We began with a nanobody modelled against the F subunit of a vacuolar H+-transporting two-sector ATPase from Actinomycetes.

Our starting binder: EVQLLESGGGEVQPGGSLRLSCAASGFTFSSYFMSWYRQAPGKQREWVSIILTNGIALYAESVKGRFTISRDNAKNTLYLQMSSLRAEDTAVYYCARARPGKLAFLPENIAYWGQGTLVTVKP

Our target: MGRVAVIGERDLVTGWSLAGALVCPAEDPEQVRRAWRDLGPEVTVVILTAAADRSLGSGRVGRPLTVVIPE

In silico complex, binder last:
């Protein structure tokens, strides 16, 4: 099936590799946008830290689905 | 106060099935990722599965294809349907919720654990 990726601050996202997710550390808005842009088509779900979600803003519709880690 | 109460454990033969439940109270259940962990005798607790707020589930490789995590947000209840059980699945199973803003499936990030329910798969 599709892959799950996680974007956000390194200390918050590193452990997701235990679940087989593609871990994309990103510490600032530009890094978040780059990670988002560089996602391959196999990624169907993206888990975002709250800061990463704020960096991407609104306007994301369709694929991939996003889920924000609760603050 | 946050409470998590697991139930549904018992003895089962290899190849058998069990369904675990975790009744949650004291927080907005639908707003949190929820996890199952297990601890076999003499071993450290290990992550089993996590379910995200939108219902998407992830599993440890050792249980993928055999276990199904689900949630019923209206009943504040987390479930783990276990099938094709093996002796190595014998453990106390715990329902868990992470600290706000933390990853739910690292044990050091878990703020709340249930008391556990014992699953024994006979040899």
């Amino acid at each position: 099936m599709g892959r799950v990726a996680v974007i956000g601050e390194r200390d918050l996202v590193t452990g997701w590799s235990l679940a087989g997710a593609l871990v994309c550390p990103a510490e600032d808005p530009e890094q978040v946008r780059r990670a988002w842009r560089d996602l391959g088509p196999e990624v169907t779900v993206v888990i975002l830290t709250a800061a990463a979600d704020r960096s991407l803003g609104s306007g994301r519709v369709g694929r991939p689905l996003t889920v924000v880690i609760p603050e | 106060e946050v409470q998590l109460l697991e139930s549904g454990g018992g003895e089962v033969q290899p190849g058998g099935s069990l369904r675990l439940s975790c009744a949650a109270s004291g927080f907005t259940f639908s707003s949190y990722f929820m996890s199952w962990y297990r601890q076999a005798p003499g071993k450290q607790r290990e992550w089993v599965s996590i379910i995200l707020t939108n219902g998407i589930a992830l599993y440890a490789e050792s249980v993928k294809g055999r276990f199904t995590i689900s949630r019923d947000n209206a009943k504040n209840t987390l479930y783990l349907q276990m099938s094709s059980l093996r002796a190595e699945d014998t453990a106390v199973y715990y329902c868990a919720r992470a600290r706000p803003g933390k990853l739910a499936f690292l044990p050091e990030n878990i703020a709340y654990w249930g008391q556990g329910t014992l699953v024994t798969v006979k040899p």

Numbering runs sequentially along each chain, without an antibody scheme. The binder's F33, L52, L58, L103 and F105 gathered around W16 on a target helix, and its framework W47 rested on target A19. Binder N54 and I56 lay against target strands, while G101 made a backbone-to-backbone hydrogen bond with target P70.

Every structure and binding change here was computed, and none was checked by measurement. Each variant was built on the best design so far, which I'll call the baseline.

## Variant 1

We first combined S31->W in CDR1 with I50->F in CDR2, whose original residues grazed target P70 and W16, respectively. The model reported greatly impaired binding. No reliable pose emerged, and we couldn't assign blame between the two enlargements.

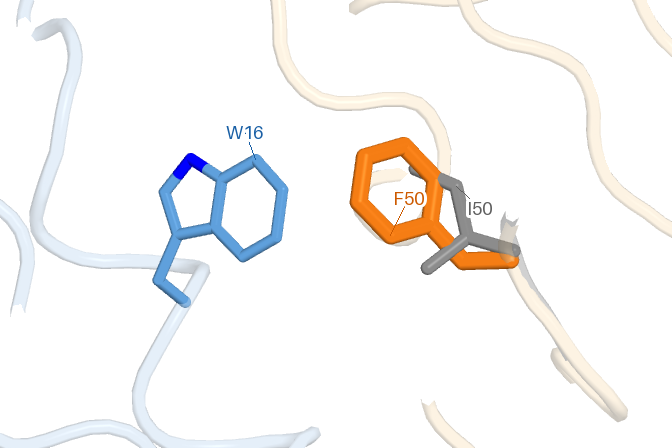
I50->F near target W16, laid onto the baseline pose, with the old side chain gray, the new one orange and the target blue. Each close-up shows one of several predicted models, with close polar atoms joined by dashes; the text goes by what most predictions agree on, which may be fewer bonds.

## Variant 2

F33->H changed a CDR1 ring that lay against target W16, V67, I69 and P70. Carrying it, the binder was predicted to bind far more weakly. It found no dependable placement, perhaps because polar histidine suited that greasy patch poorly.

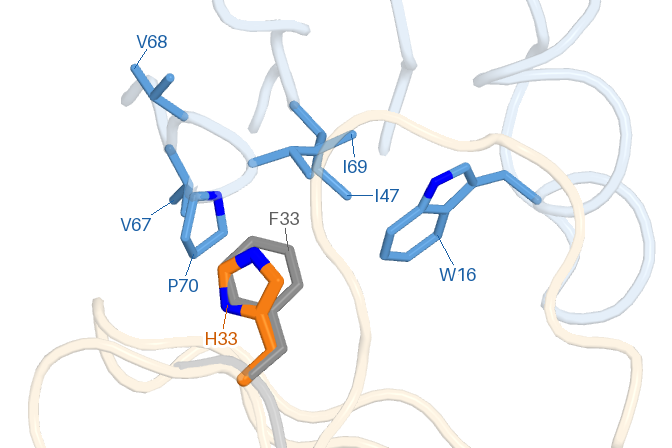
F33->H overlaid on the baseline pose, near target W16, V67, I69 and P70.

## Variant 3

L58->W replaced a CDR2 leucine resting on target W16 and A19. As for predicted binding, it was much looser. The pose was uncertain, and the bulky indole may have lacked room.

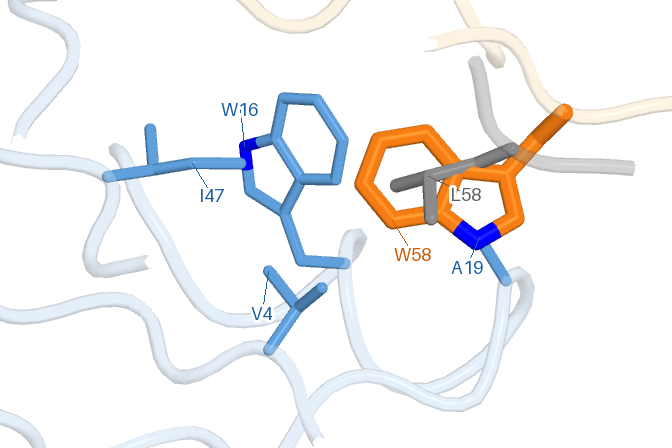
L58->W beside target V4, W16, A19 and I47.

## Variant 4

In CDR3, we paired K102->I with F105->L. The lysine had brushed target L12 and I69, while the phenylalanine covered target G15, W16, L18 and A19. The calculation returned severely impaired binding, without a trustworthy pose. Losing either the charge or the ring could have contributed.

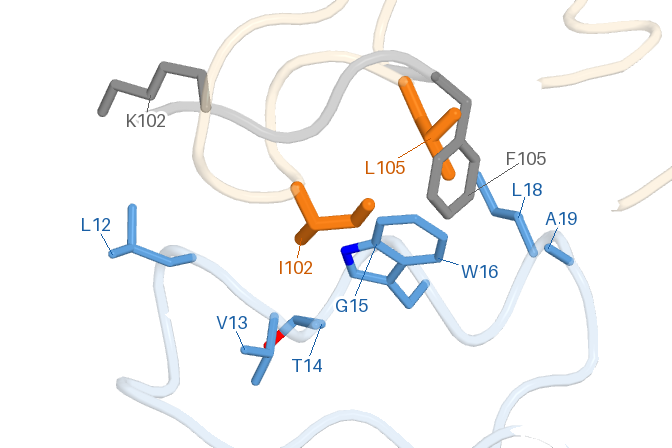
K102->I and F105->L on the baseline pose, near target L12, G15, W16 and A19.

## Variant 5

K102->R changed that same lightly touching lysine, alongside L103->V, at a leucine resting on target W16. With these, the binder improved in predicted binding and became our baseline. R102 skimmed target I69 and P70, and V103 met both W16 and I69 on the target. Compact valine may have fitted better, though neither mutation was tested alone.

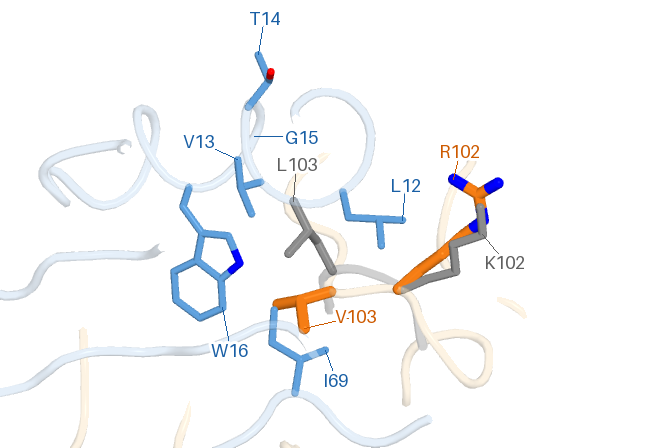
K102->R and L103->V near target L12, W16 and I69.

## Variant 6

Next came T53->I, at a CDR2 threonine grazing target V67, and F105->I, at the ring covering the target helix. This variant was expected to bind about like the baseline, and wasn't kept. I53 settled against target V67, while I105 held the helix but lost target A19. Binder W47 and L106 gained contact with target L18 and G15, respectively, so gains may have offset losses.

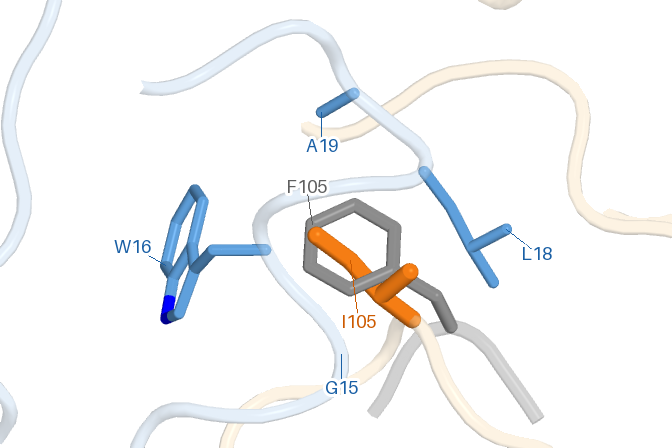
F105->I against target G15, W16, L18 and A19.

## Variant 7

S31->F replaced the serine skimming target P70, and V103->I lengthened the valine against target W16 and I69. The model indicated impaired binding. Both new residues kept the same partners, so the contacts didn't explain the decline.

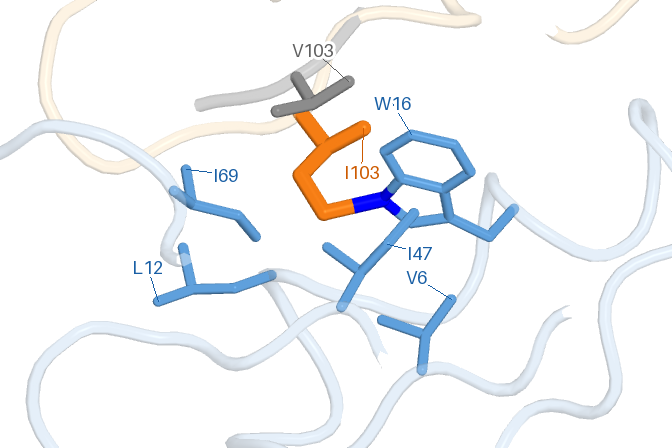
V103->I among target L12, W16, I47 and I69.

## Variant 8

F105->W enlarged the ring lying over target G15, W16, L18 and A19. With tryptophan there, the binder was greatly impaired in predicted binding. No convincing pose emerged; the larger ring may have been too much for the space beside the helix.

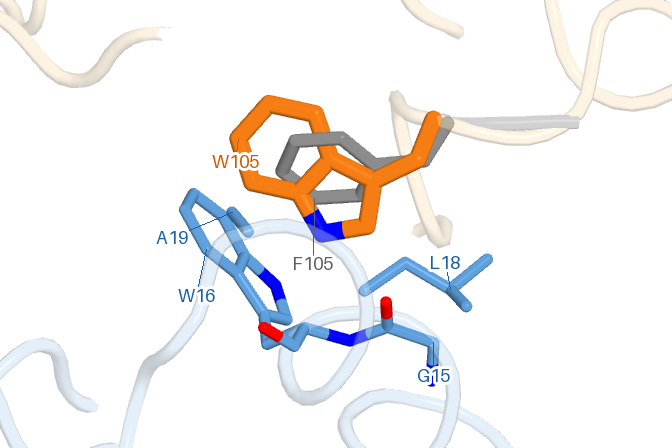
F105->W beside target G15, W16, L18 and A19.

## Variant 9

F33->Q and L58->R put polar side chains at two positions touching target W16. For this pair, computed binding was far looser. The binder couldn't be placed reliably, plausibly because it had lost hydrophobic cover for that tryptophan.

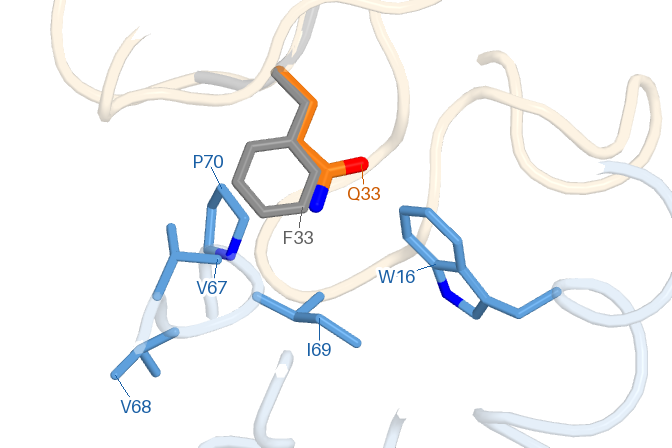
F33->Q overlaid on the baseline pose, near target W16, V67 and P70.

## Variant 10

F33->L swapped the ring against target W16, V67, I69 and P70 for an aliphatic chain. The prediction was sharply impaired binding, with no settled pose. Taken with histidine, this suggested that the position needed phenylalanine's size and shape as well as its hydrophobicity.

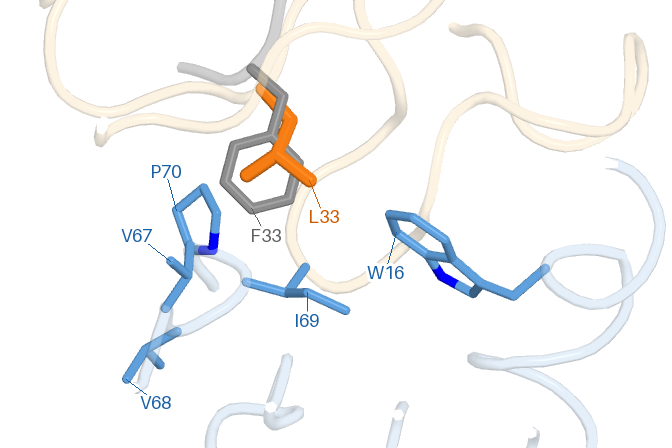
F33->L near target W16, V67, I69 and P70.

## Variant 11

L58->Y put a phenol where leucine met target W16 and A19. Carrying tyrosine, the binder fell far below the baseline in modelled binding. Its placement was unresolved and, as with tryptophan, a rigid ring may have fitted badly.

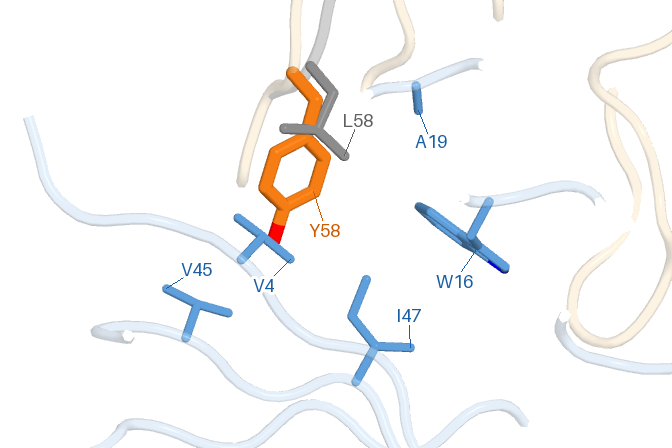
L58->Y among target V4, W16, A19 and V45.

## Variant 12

S31->W, at the light contact with target P70, came with N54->F, where CDR2 leaned on target V67. Here the binder was predicted to hold the target more loosely. W31 still only grazed that proline and F54 still met that valine, leaving the cause unclear.

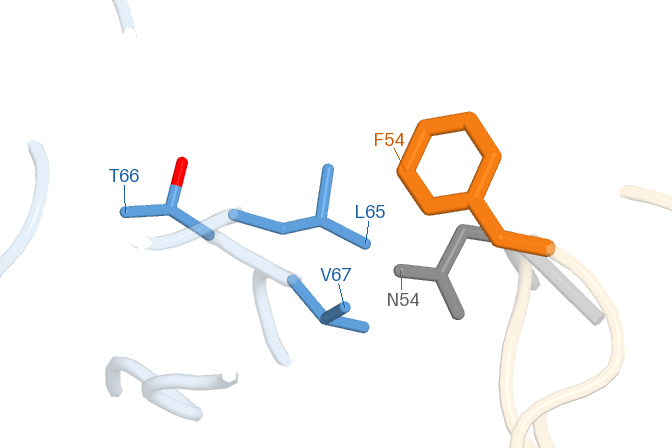
N54->F beside target L65, T66 and V67.

## Variant 13

T53->F changed the threonine that just reached target V67. The model gave heavily impaired binding and no credible pose. Since isoleucine had been tolerated here alongside F105->I, the ring's bulk seemed a likelier problem than its hydrophobicity.

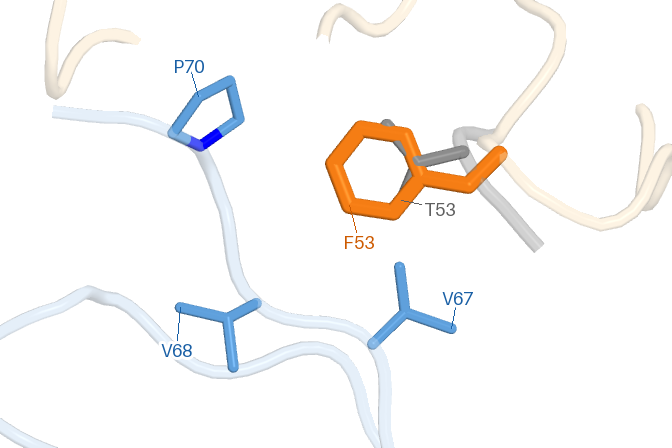
T53->F near target V67, V68 and P70.

## Variant 14

G101->Y replaced the glycine hydrogen-bonded to target P70, and V103->A trimmed the valine against target W16 and I69. With both, predicted binding was essentially unchanged, and the baseline stayed. Y101 traded the hydrogen bond for packing against target L12 and E71, A103 only brushed target D11 and L12, and binder Y32 left target P70. The new ring's contacts may have compensated for those losses.

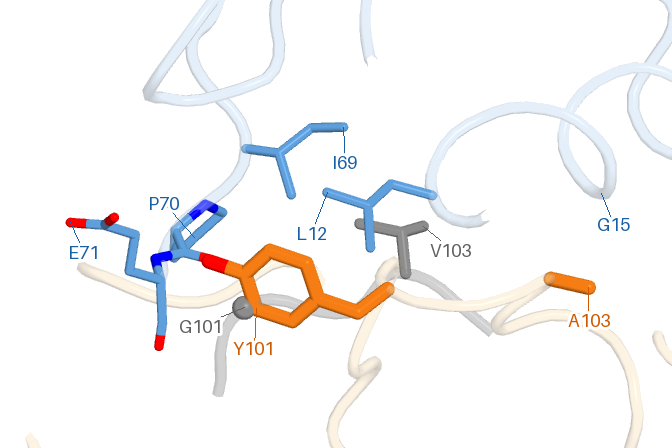
G101->Y and V103->A near target L12, P70 and E71, with the old binder laid onto the new pose.

## Variant 15

L58->G removed the side chain touching target W16 and A19. In this case, expected binding was far looser, and the pose was indeterminate. With removal and enlargement both costly, leucine appeared to fill its space closely.

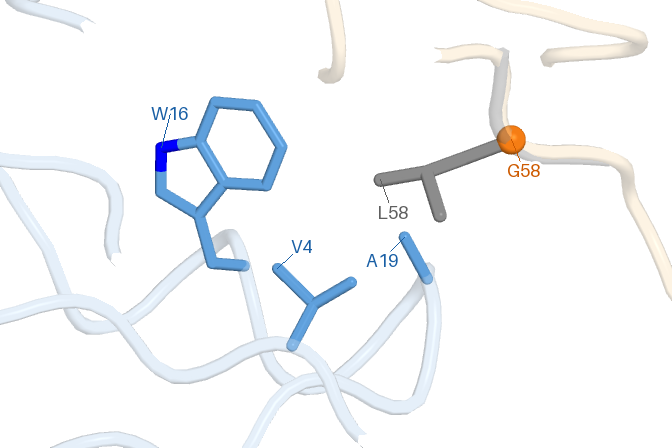
L58->G on the baseline pose, near target V4, W16 and A19.

## Variant 16

Y32->A removed a CDR1 ring resting on target P70, while L106->N replaced a CDR3 leucine grazing target L18. The model reported improved binding, and both mutations joined the baseline. Neither new residue touched the target consistently, but binder P100 now met target E71. The loops may have settled more comfortably, though we couldn't credit either mutation separately.

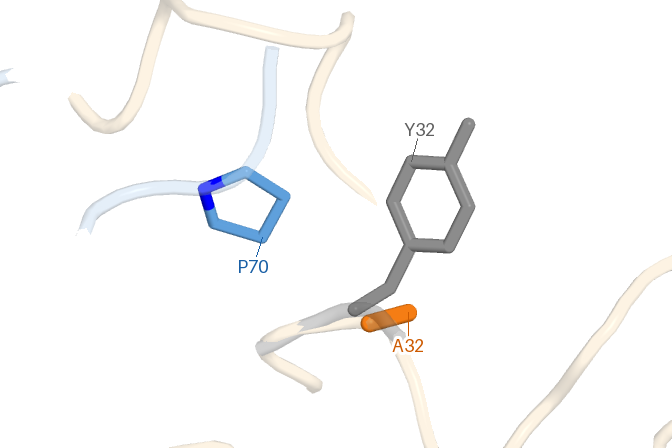
Y32->A beside target P70.

## Variant 17

I56->R replaced a CDR2 isoleucine lying against target V45. Carrying arginine, the binder improved in predicted binding, and we kept it. R56 lay along target M1 and V4 and hydrogen-bonded to the backbone of target G2, while binder L58 also gained target V4. Arginine's long stem and hydrogen-donating tip probably suited the target's N-terminal stretch.

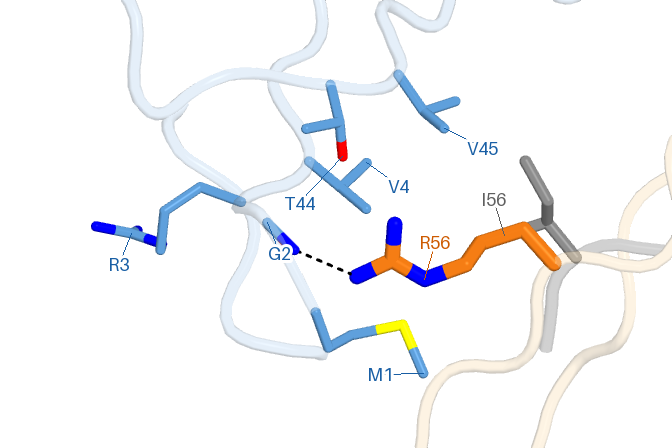
I56->R near target M1, G2, V4 and V45.

## What the predictions favored

Our best design carried Y32->A, I56->R, K102->R, L103->V and L106->N. It was predicted to bind far better than the start, with moderate confidence in the modelled interface.

Its sequence: EVQLLESGGGEVQPGGSLRLSCAASGFTFSSAFMSWYRQAPGKQREWVSIILTNGRALYAESVKGRFTISRDNAKNTLYLQMSSLRAEDTAVYYCARARPGRVAFNPENIAYWGQGTLVTVKP

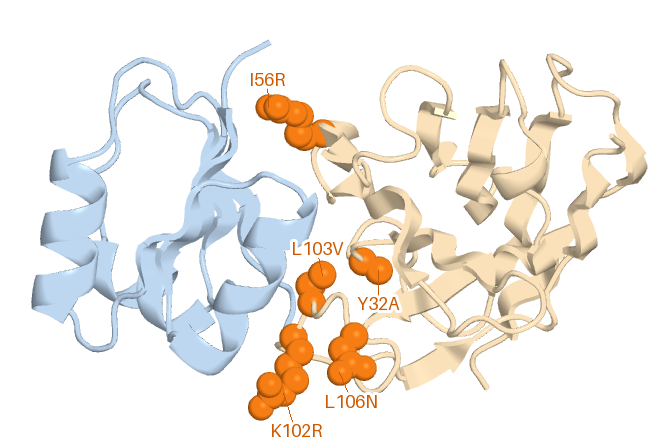
The whole final complex, with the target pale blue, the binder pale orange and side chains that differ from the start as orange spheres.

So what did this target want? The predictions favored a closely fitted hydrophobic collar around target W16. On the binder, that meant phenylalanine at 33, bridging to target V67, I69 and P70, and leucine at 58, with I50 and L52 alongside. Phenylalanine at 105 covered the helix, although isoleucine was tolerated in one pairing.

Around that core, they favored arginine at binder position 56, reaching the target's N-terminal backbone. They also favored R102 with V103, and A32 with N106, each supported only as a pair. In the final model, R102 rested on target L12, V103 both touched and hydrogen-bonded to target W16, and G101 kept its backbone bond to target P70.

They argued against replacing binder F33 or L58, and against phenylalanine at 53 or tryptophan at 105. Aromatics at 31, 50 and 54 also appeared only in losing variants, though never alone. The approach they favored was to preserve the core's fit and seek gains around its rim, without simply adding bulk.